The target is the Pre-C2HC domain-containing protein from Araneus ventricosus.

Target sequence: MPGKRHPSIILYDLPNTITDQEVQEALRTYTEDGENLRTRFKLKGRKPDTSHWVMEAPRQHFLQLKRFRKIAVNWNMFQIKEFFHVKRCQFCQAFSHTRQNCKYTVPNCGICADRHSTSYCRSNFQLCINCEESNRNSGTNHNIRHRATDLSCPCYKKEIKAYKKTRDYL

Starting minibinder: QSFAERFFRILRRIGFSDGEARRVVRDLMDGRMTIEDMLDLMVDIEDRFGDDAIDRMQDFMRDNGRYFDKYMYYQ

Computed backbone of the complex, before any changes:
């Protein structure tokens, strides 16, 4: 059976010109010259010609890094956070599957829960389909007036706790 | 060969089934793949097929960045 993976950090919006070596050297400043952290993968950044870096951080390195909101790489400050992955279908918003495995043919909007694509939403109100279904099907009493994508969503927070159980913080 | 064909082939080589790979390629080419969908894909590759597979996917995305930009950011 696979063992638990280490927790991860994410570095936001690093210029694409920054090399792996430069990132590792910067991180050593914060980890007392620790081992290189394994880069899991990179994502397109929010700014042009940038990438987000998702990296494994074993317990000791994770503890040393998690107290910072920004780190310096090549004399520029970049946001750092703990990385959490919550699987959420972008078509119907469910946490049970990914978009590629969705069996619905009509989407559920992630903003208002109506039957249209989230990208086309023009609604002035918000409704979380996941919290509404949780209240209906599981007897919870969540406030449903928020986007399914909100970080404060109770259903999302439950999924964050599930993700954390898969990580070795020790 | 086209970008779509190359993307299909790398997904198959990584280990996705024919149906899985076709759905991913279709979603990207039709402009339906969000950044969150790409994140889900990358984590799925890592979990199911391991570090070598994620490295291959990263190399492919780097080598074909203009196509991913086109279909994800400039739709």
């Amino acid at each position: 059976m696979p063992g638990k993976r280490h927790p991860s950090i994410i570095l936001y919006d690093l210029p694409n010109t920054i090399t792996d070596q430069e990132v590792q050297e910067a991180l050593r400043t914060y980890t007392e010259d620790g081992e290189n952290l394994r880069t899991r993968f990179k994502l397109k950044g929010r700014k042009p010609d940038t990438s987000h870096w998702v990296m494994e951080a074993p317990r000791q390195h994770f503890l040393q890094l998690k107290r910072f909101r920004k780190i310096a790489v090549n004399w520029n400050m970049f946001q750092i956070k703990e990385f959490f992955h919550v699987k959420r279908c972008q078509f119907c918003q469910a946490f049970s599957h990914t978009r590629q495995n969705c069996k619905y043919t009509v989407p559920n909007c992630g903003i208002c829960a109506d039957r249209h694509s989230t990208s086309y939403c023009r609604s002035n109100f918000q409704l979380c389909i996941n919290c509404e279904e949780s209240n209906r099907n599981s007897g919870t009493n969540h406030n449903i007036r928020h986007r399914a994508t909100d970080l404060s969503c109770p259903c999302y927070k439950k999924e964050i706790k599930a993700y954390k159980k898969t990580r070795d913080y020790l | 060969q086209s970008f779509a064909e190359r993307f299909f082939r790398i997904l198959r080589r990584i280990g996705f089934s024919d149906g899985e790979a076709r759905r991913v390629v279709r979603d990207l080419m039709d402009g339906r793949m969000t950044i969150e969908d790409m994140l889900d894909l990358m984590v799925d590759i890592e979990d199911r097929f391991g570090d070598d597979a994620i490295d291959r996917m990263q190399d492919f995305m780097r080598d074909n960045g203009r196509y991913f930009d086109k279909y994800m950011y400039y739709q």

Every structure and every effect on binding described here is a computer prediction, not a measurement.

## Variant 1: E46K

Problem: Binder E46, on helix 3, forms salt bridges with target R38 and R40 and packs against R5. What happens when E46K reverses its charge?

Solution: The variant ranks worse than its parent, the leading design from which each variant is made. No reliable pose emerges, probably because lysine gives up the salt bridges and puts a positive charge among arginines.

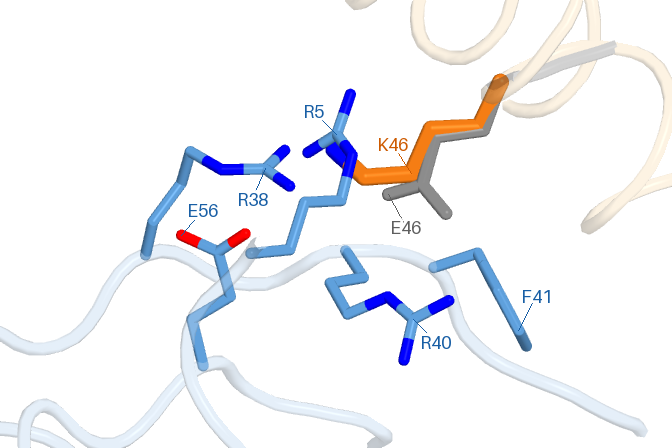
E46K laid onto the parent's pose near target R5, R38 and R40, with the old side chain gray, the new one orange and target residues blue. The close-ups each come from a single predicted structure, whose polar contacts are dashed; some don't hold up in repeat predictions, and the text doesn't count them.

## Variant 2: D69W

Problem: D69, in the binder's C-terminal loop, makes a salt bridge with target K44. How does D69W fare?

Solution: It ranks worse, and its placement on the target is uncertain. Either the lost charge or the added bulk could be responsible.

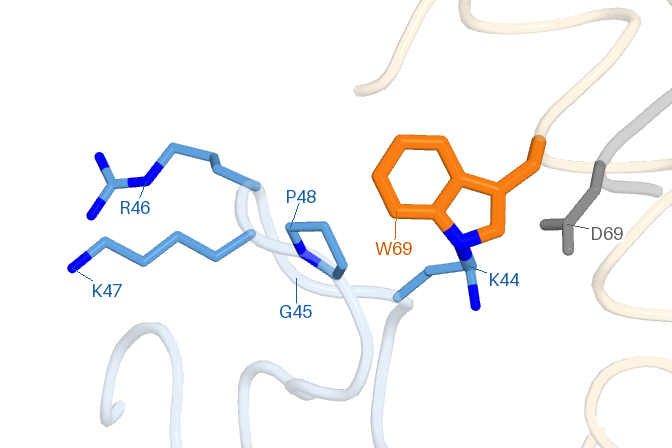
D69W beside target K44 through P48.

## Variant 3: D27A/D37L/D69W

Problem: Binder D27, on helix 2, pairs with target R99, while D37, on helix 3, grazes Q90 and R99. What if D27A/D37L accompanies D69W, the edit facing target K44?

Solution: This combination also ranks worse, with no dependable pose. Three acids disappear from beside a positively charged surface, but D69W is unfavorable alone, so the other two edits cannot be judged.

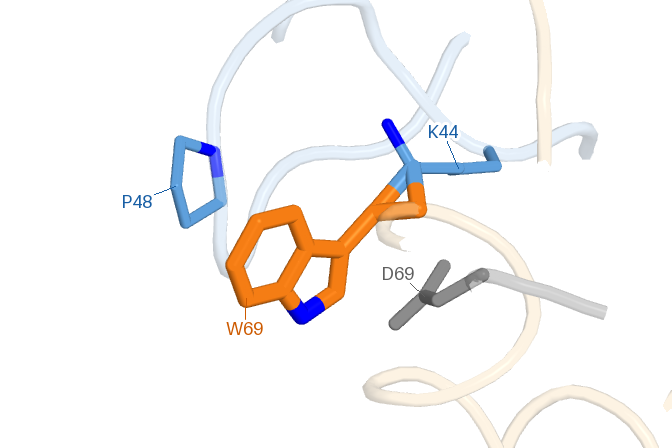
D69W with target K44 and P48.

## Variant 4: R32T

Problem: Binder loop residue R32 sits close to another positive charge, target R99. Does R32T change anything?

Solution: The ranking is about level, and the starting design remains the parent. Threonine should remove any repulsion, but the modelled pose is too uncertain to show what it does.

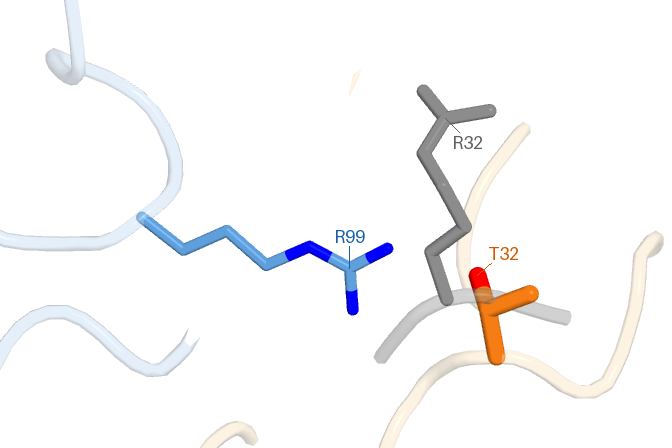
R32T near target R99.

## Variant 5: L39V

Problem: L39, on binder helix 3, packs against target F41, L43, F83 and H85. What does the shorter side chain of L39V do?

Solution: It ranks better and becomes the parent. V39 touches only L43 and F83, and binder Y73 loses its contact with target K44. Valine may fit this largely hydrophobic patch more comfortably, though the contacts alone do not explain the gain.

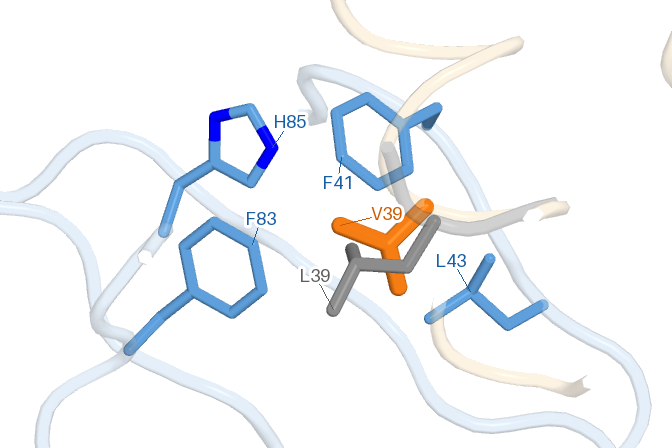
L39V against target F41, L43, F83 and H85.

## Variant 6: R23M/D69P/Y74K

Problem: In the new parent, R23 on helix 2 brushes target Q100. In the binder's loop, D69 packs and pairs with target K44, which Y74 touches lightly. How does R23M/D69P/Y74K compare?

Solution: It ranks about the same, so the parent stays. M23 packs on target R99 and Q100, and binder Y73 returns to K44, but P69 and K74 make no lasting contact. Gains and losses may cancel.

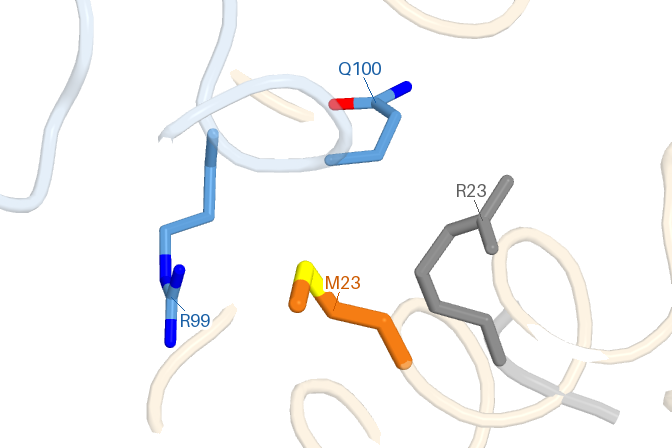
R23M beside target R99 and Q100.

## Variant 7: D69S

Problem: D69S puts a small, neutral side chain in place of the acid that pairs with target K44. Does the ranking move?

Solution: It is essentially unchanged, and the edit is not kept. S69 only skims K44, which suggests that the salt bridge is dispensable and that tryptophan's trouble here is its size.

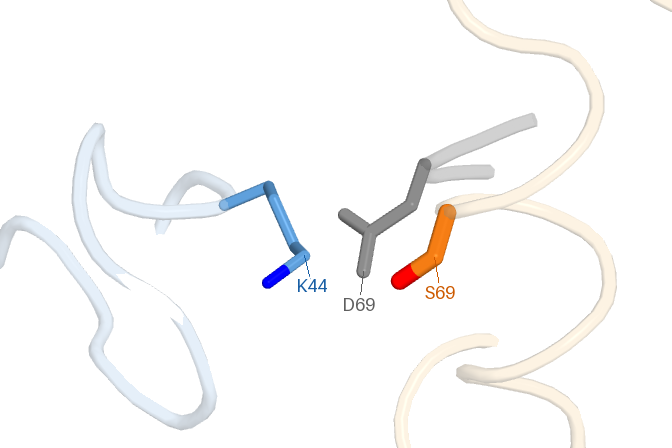
D69S next to target K44.

## Variant 8: V39L/I54V/Q58I

Problem: Binder V39 packs on target L43 and F83. On helix 4, I54 and Q58 rest against target F41, and Q58 hydrogen-bonds to the backbone of K42. What comes of V39L/I54V/Q58I?

Solution: The variant ranks far worse and has no trustworthy pose. It restores the less favored leucine, shortens a side chain covering F41 and removes a hydrogen-bonding amide. Each could contribute, and their shares cannot be separated.

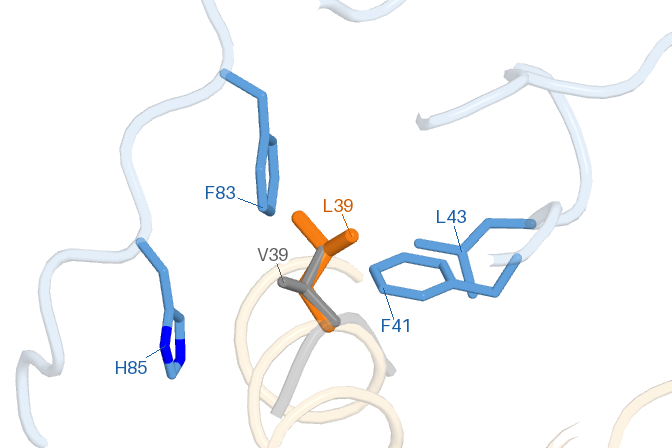
V39L among target F41, L43, F83 and H85.

## Variant 9: E46Y

Problem: Binder E46 still bridges target R38 and R40. Aromatic rings can stack against arginine, so how does E46Y do?

Solution: Far worse is where it ranks, with its position on the target unresolved. Since both lysine and tyrosine lose ground, the site probably depends on glutamate's negative charge.

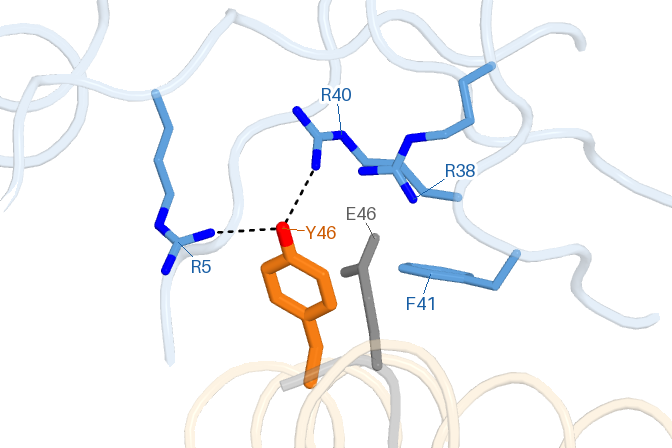
E46Y near target R5, R38, R40 and F41.

## Variant 10: D69R

Problem: D69R turns the binder's acidic partner for target K44 into a long, basic residue. What is the effect?

Solution: This one ranks worse. R69 still packs on K44, and binder E36 gains contact with target Q90, but the salt bridge is gone. Because serine is tolerated, the likely cost is arginine's bulk or its like charge beside the lysine.

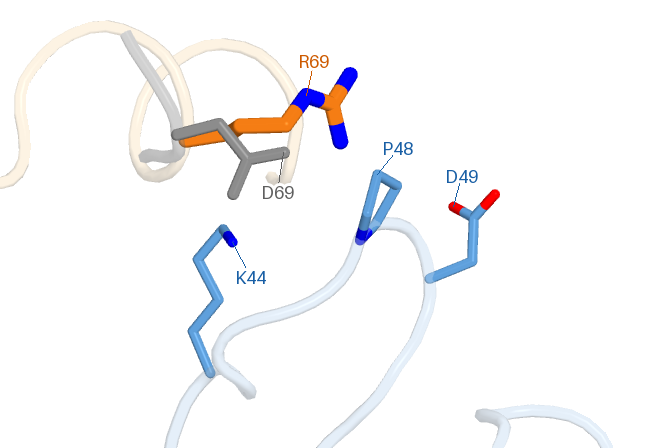
D69R with target K44, P48 and D49.

## Variant 11: D69W with V39

Problem: The parent now carries V39, and its D69 both packs and pairs with target K44. How does D69W behave in this setting?

Solution: Again it ranks worse, without a reliable pose. Serine and proline appear in variants that hold their rank, while tryptophan and arginine fall behind, so position 69 seems to suit compact residues.

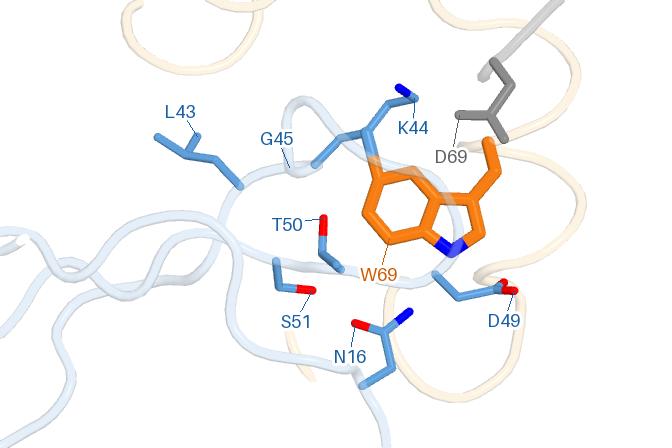
D69W near target L43, K44, G45 and D49.

## Variant 12: V43W/E46W/Q58W

Problem: Binder V43 packs on target F41 and H85, E46 pairs with R38 and R40, and Q58 contacts F41 and the K42 backbone. What happens with three tryptophans, V43W/E46W/Q58W?

Solution: The design ranks far worse, and no convincing complex forms in the model. The large rings may crowd the surface around F41, although losing the acid at 46 might be enough by itself.

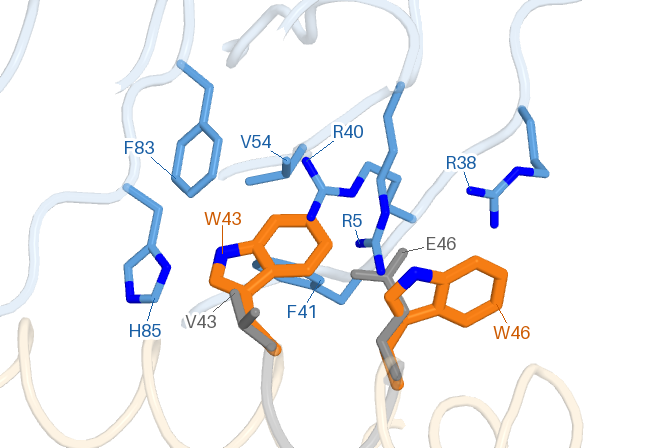
V43W and E46W laid onto the parent's pose near target R38, R40, F41 and H85.

## Variant 13: Y71W

Problem: Y71, in the binder's C-terminal loop, has no consistent contact with the target. Does Y71W matter?

Solution: It ranks far better and is carried forward. W71 itself only grazes target K44, but its neighbor M72 now packs on K44 and G45, while binder D69 comes near the like-charged target D49. The benefit may be indirect, with the larger ring settling the loop against the target.

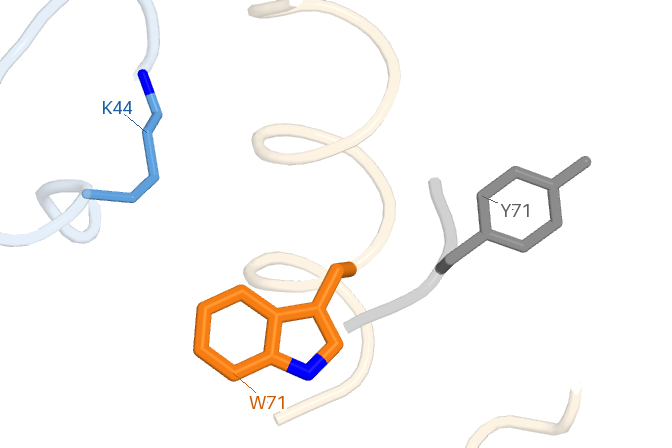
Y71W near target K44, with the old binder laid onto the new pose.

## Variant 14: M72F

Problem: Binder M72 now lies against target K44, G45 and R46. How does the stiffer, aromatic side chain of M72F fare?

Solution: It ranks far worse and is dropped. F72 packs on target L43 instead, and the binder shifts. New links form from binder R23, D44 and D51 to target N101, K87 and R5, respectively. However, binder E36 loses target R88, V39 leaves F83, and V43 leaves F41. In this loop sequence, seating the ring seems to disturb helix 3.

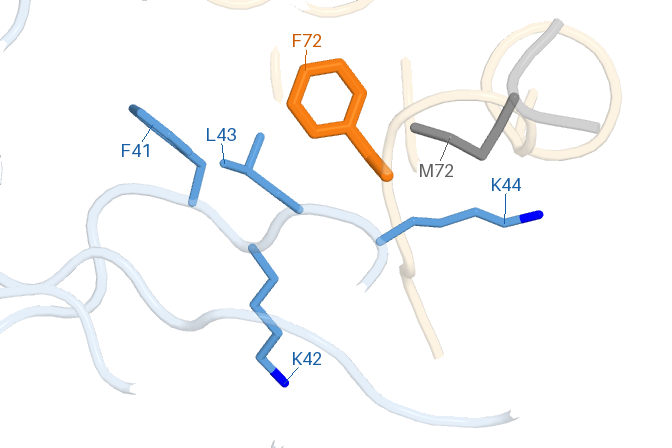
M72F beside target F41 through K44, with the old binder laid onto the new pose.

## Variant 15: I35Q/M72F/Y73G

Problem: Binder I35, on helix 3, and loop residue Y73 make no stable target contacts, while M72 covers target K44 through R46. What does I35Q/M72F/Y73G do?

Solution: The trio ranks better, and all three edits enter the parent. The pose shifts, with F72 on target L43, Q35 brushing K44, and G73 making a backbone-to-backbone hydrogen bond with K42. Helix 2 gains contacts with target Q100 and N101, while binder V39 leaves L43 and F83, and D47 loses its salt bridge to R5.

M72F alone ranks far worse, so its company matters. Flexible glycine may let the loop lie along the target's strand, but no variant separates that from I35Q.

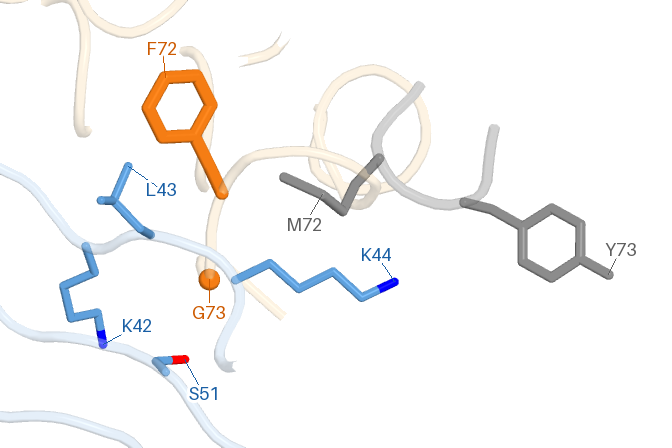
M72F and Y73G along target K42, L43, K44 and S51, with the old binder laid onto the new pose.

## Variant 16: D51A

Problem: D51, on binder helix 4, forms salt bridges with target R5 and R38 and also lies near the acidic target E56. What follows from D51A?

Solution: The variant ranks better and is kept. A51 hardly reaches R38, binder D47 regains its salt bridge with target R5, and binder V39 loses contact with F41. Removing the acid may ease repulsion from E56 while other binder acids satisfy the arginines, and alanine also suits a helix.

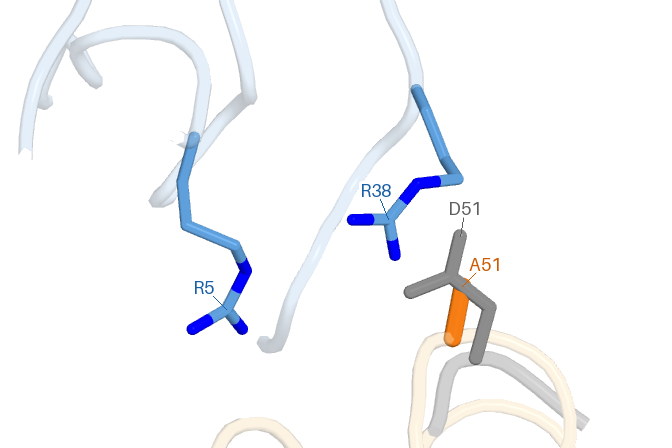
D51A near target R5 and R38.

## What this target wants

The best design overall carries I35Q/L39V/D51A/Y71W/M72F/Y73G. It ranks far better than the start, and its interface is predicted with confidence.

Final sequence: QSFAERFFRILRRIGFSDGEARRVVRDLMDGRMTQEDMVDLMVDIEDRFGADAIDRMQDFMRDNGRYFDKWFGYQ

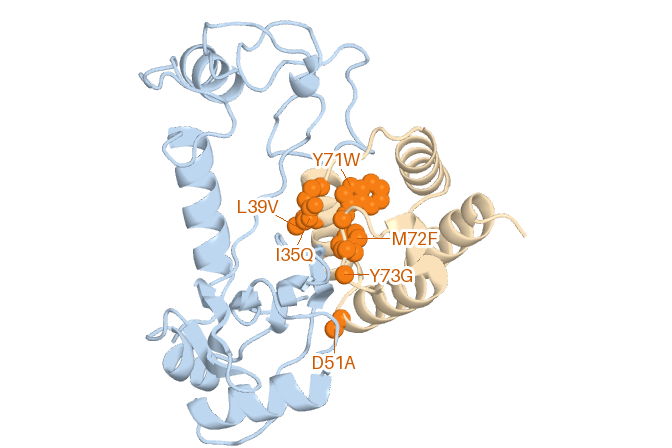
The whole final complex, with the target pale blue, the binder pale orange and side chains that differ from the start as orange spheres.

The predictions favor a modestly sized hydrophobic core. Binder M42, V43 and I54 cover target F41, and V39 meets L43 and H85, with valine preferred over leucine at 39. Binder Q58 packs on F41 and hydrogen-bonds to the backbone of target T39 and R40. Both multi-edit variants that alter this core rank far worse.

Around the core, the models favor acids facing the target's basic residues. Binder E46 has the clearest support, pairing with R38 and R40, so avoid basic or aromatic replacements there. Binder D27 and D37 pair with target R99, E36 with R88, D44 with K87, and D47 with R5 and K87. Binder D40 hydrogen-bonds to target H85, while E20, R23 and V24 meet Q100 and N101. None of these supporting positions is tested alone. Not every salt bridge helps, since alanine outranks aspartate at binder position 51, near target E56.

In the C-terminal loop, the predictions favor a compact residue at 69, tryptophan at 71, and phenylalanine at 72 when Q35 and G73 accompany it. This arrangement puts F72 on target L43 and lets the backbone of W71 and G73 hydrogen-bond to the target's strand at K44 and K42. Avoid tryptophan or arginine at 69, and M72F on its own.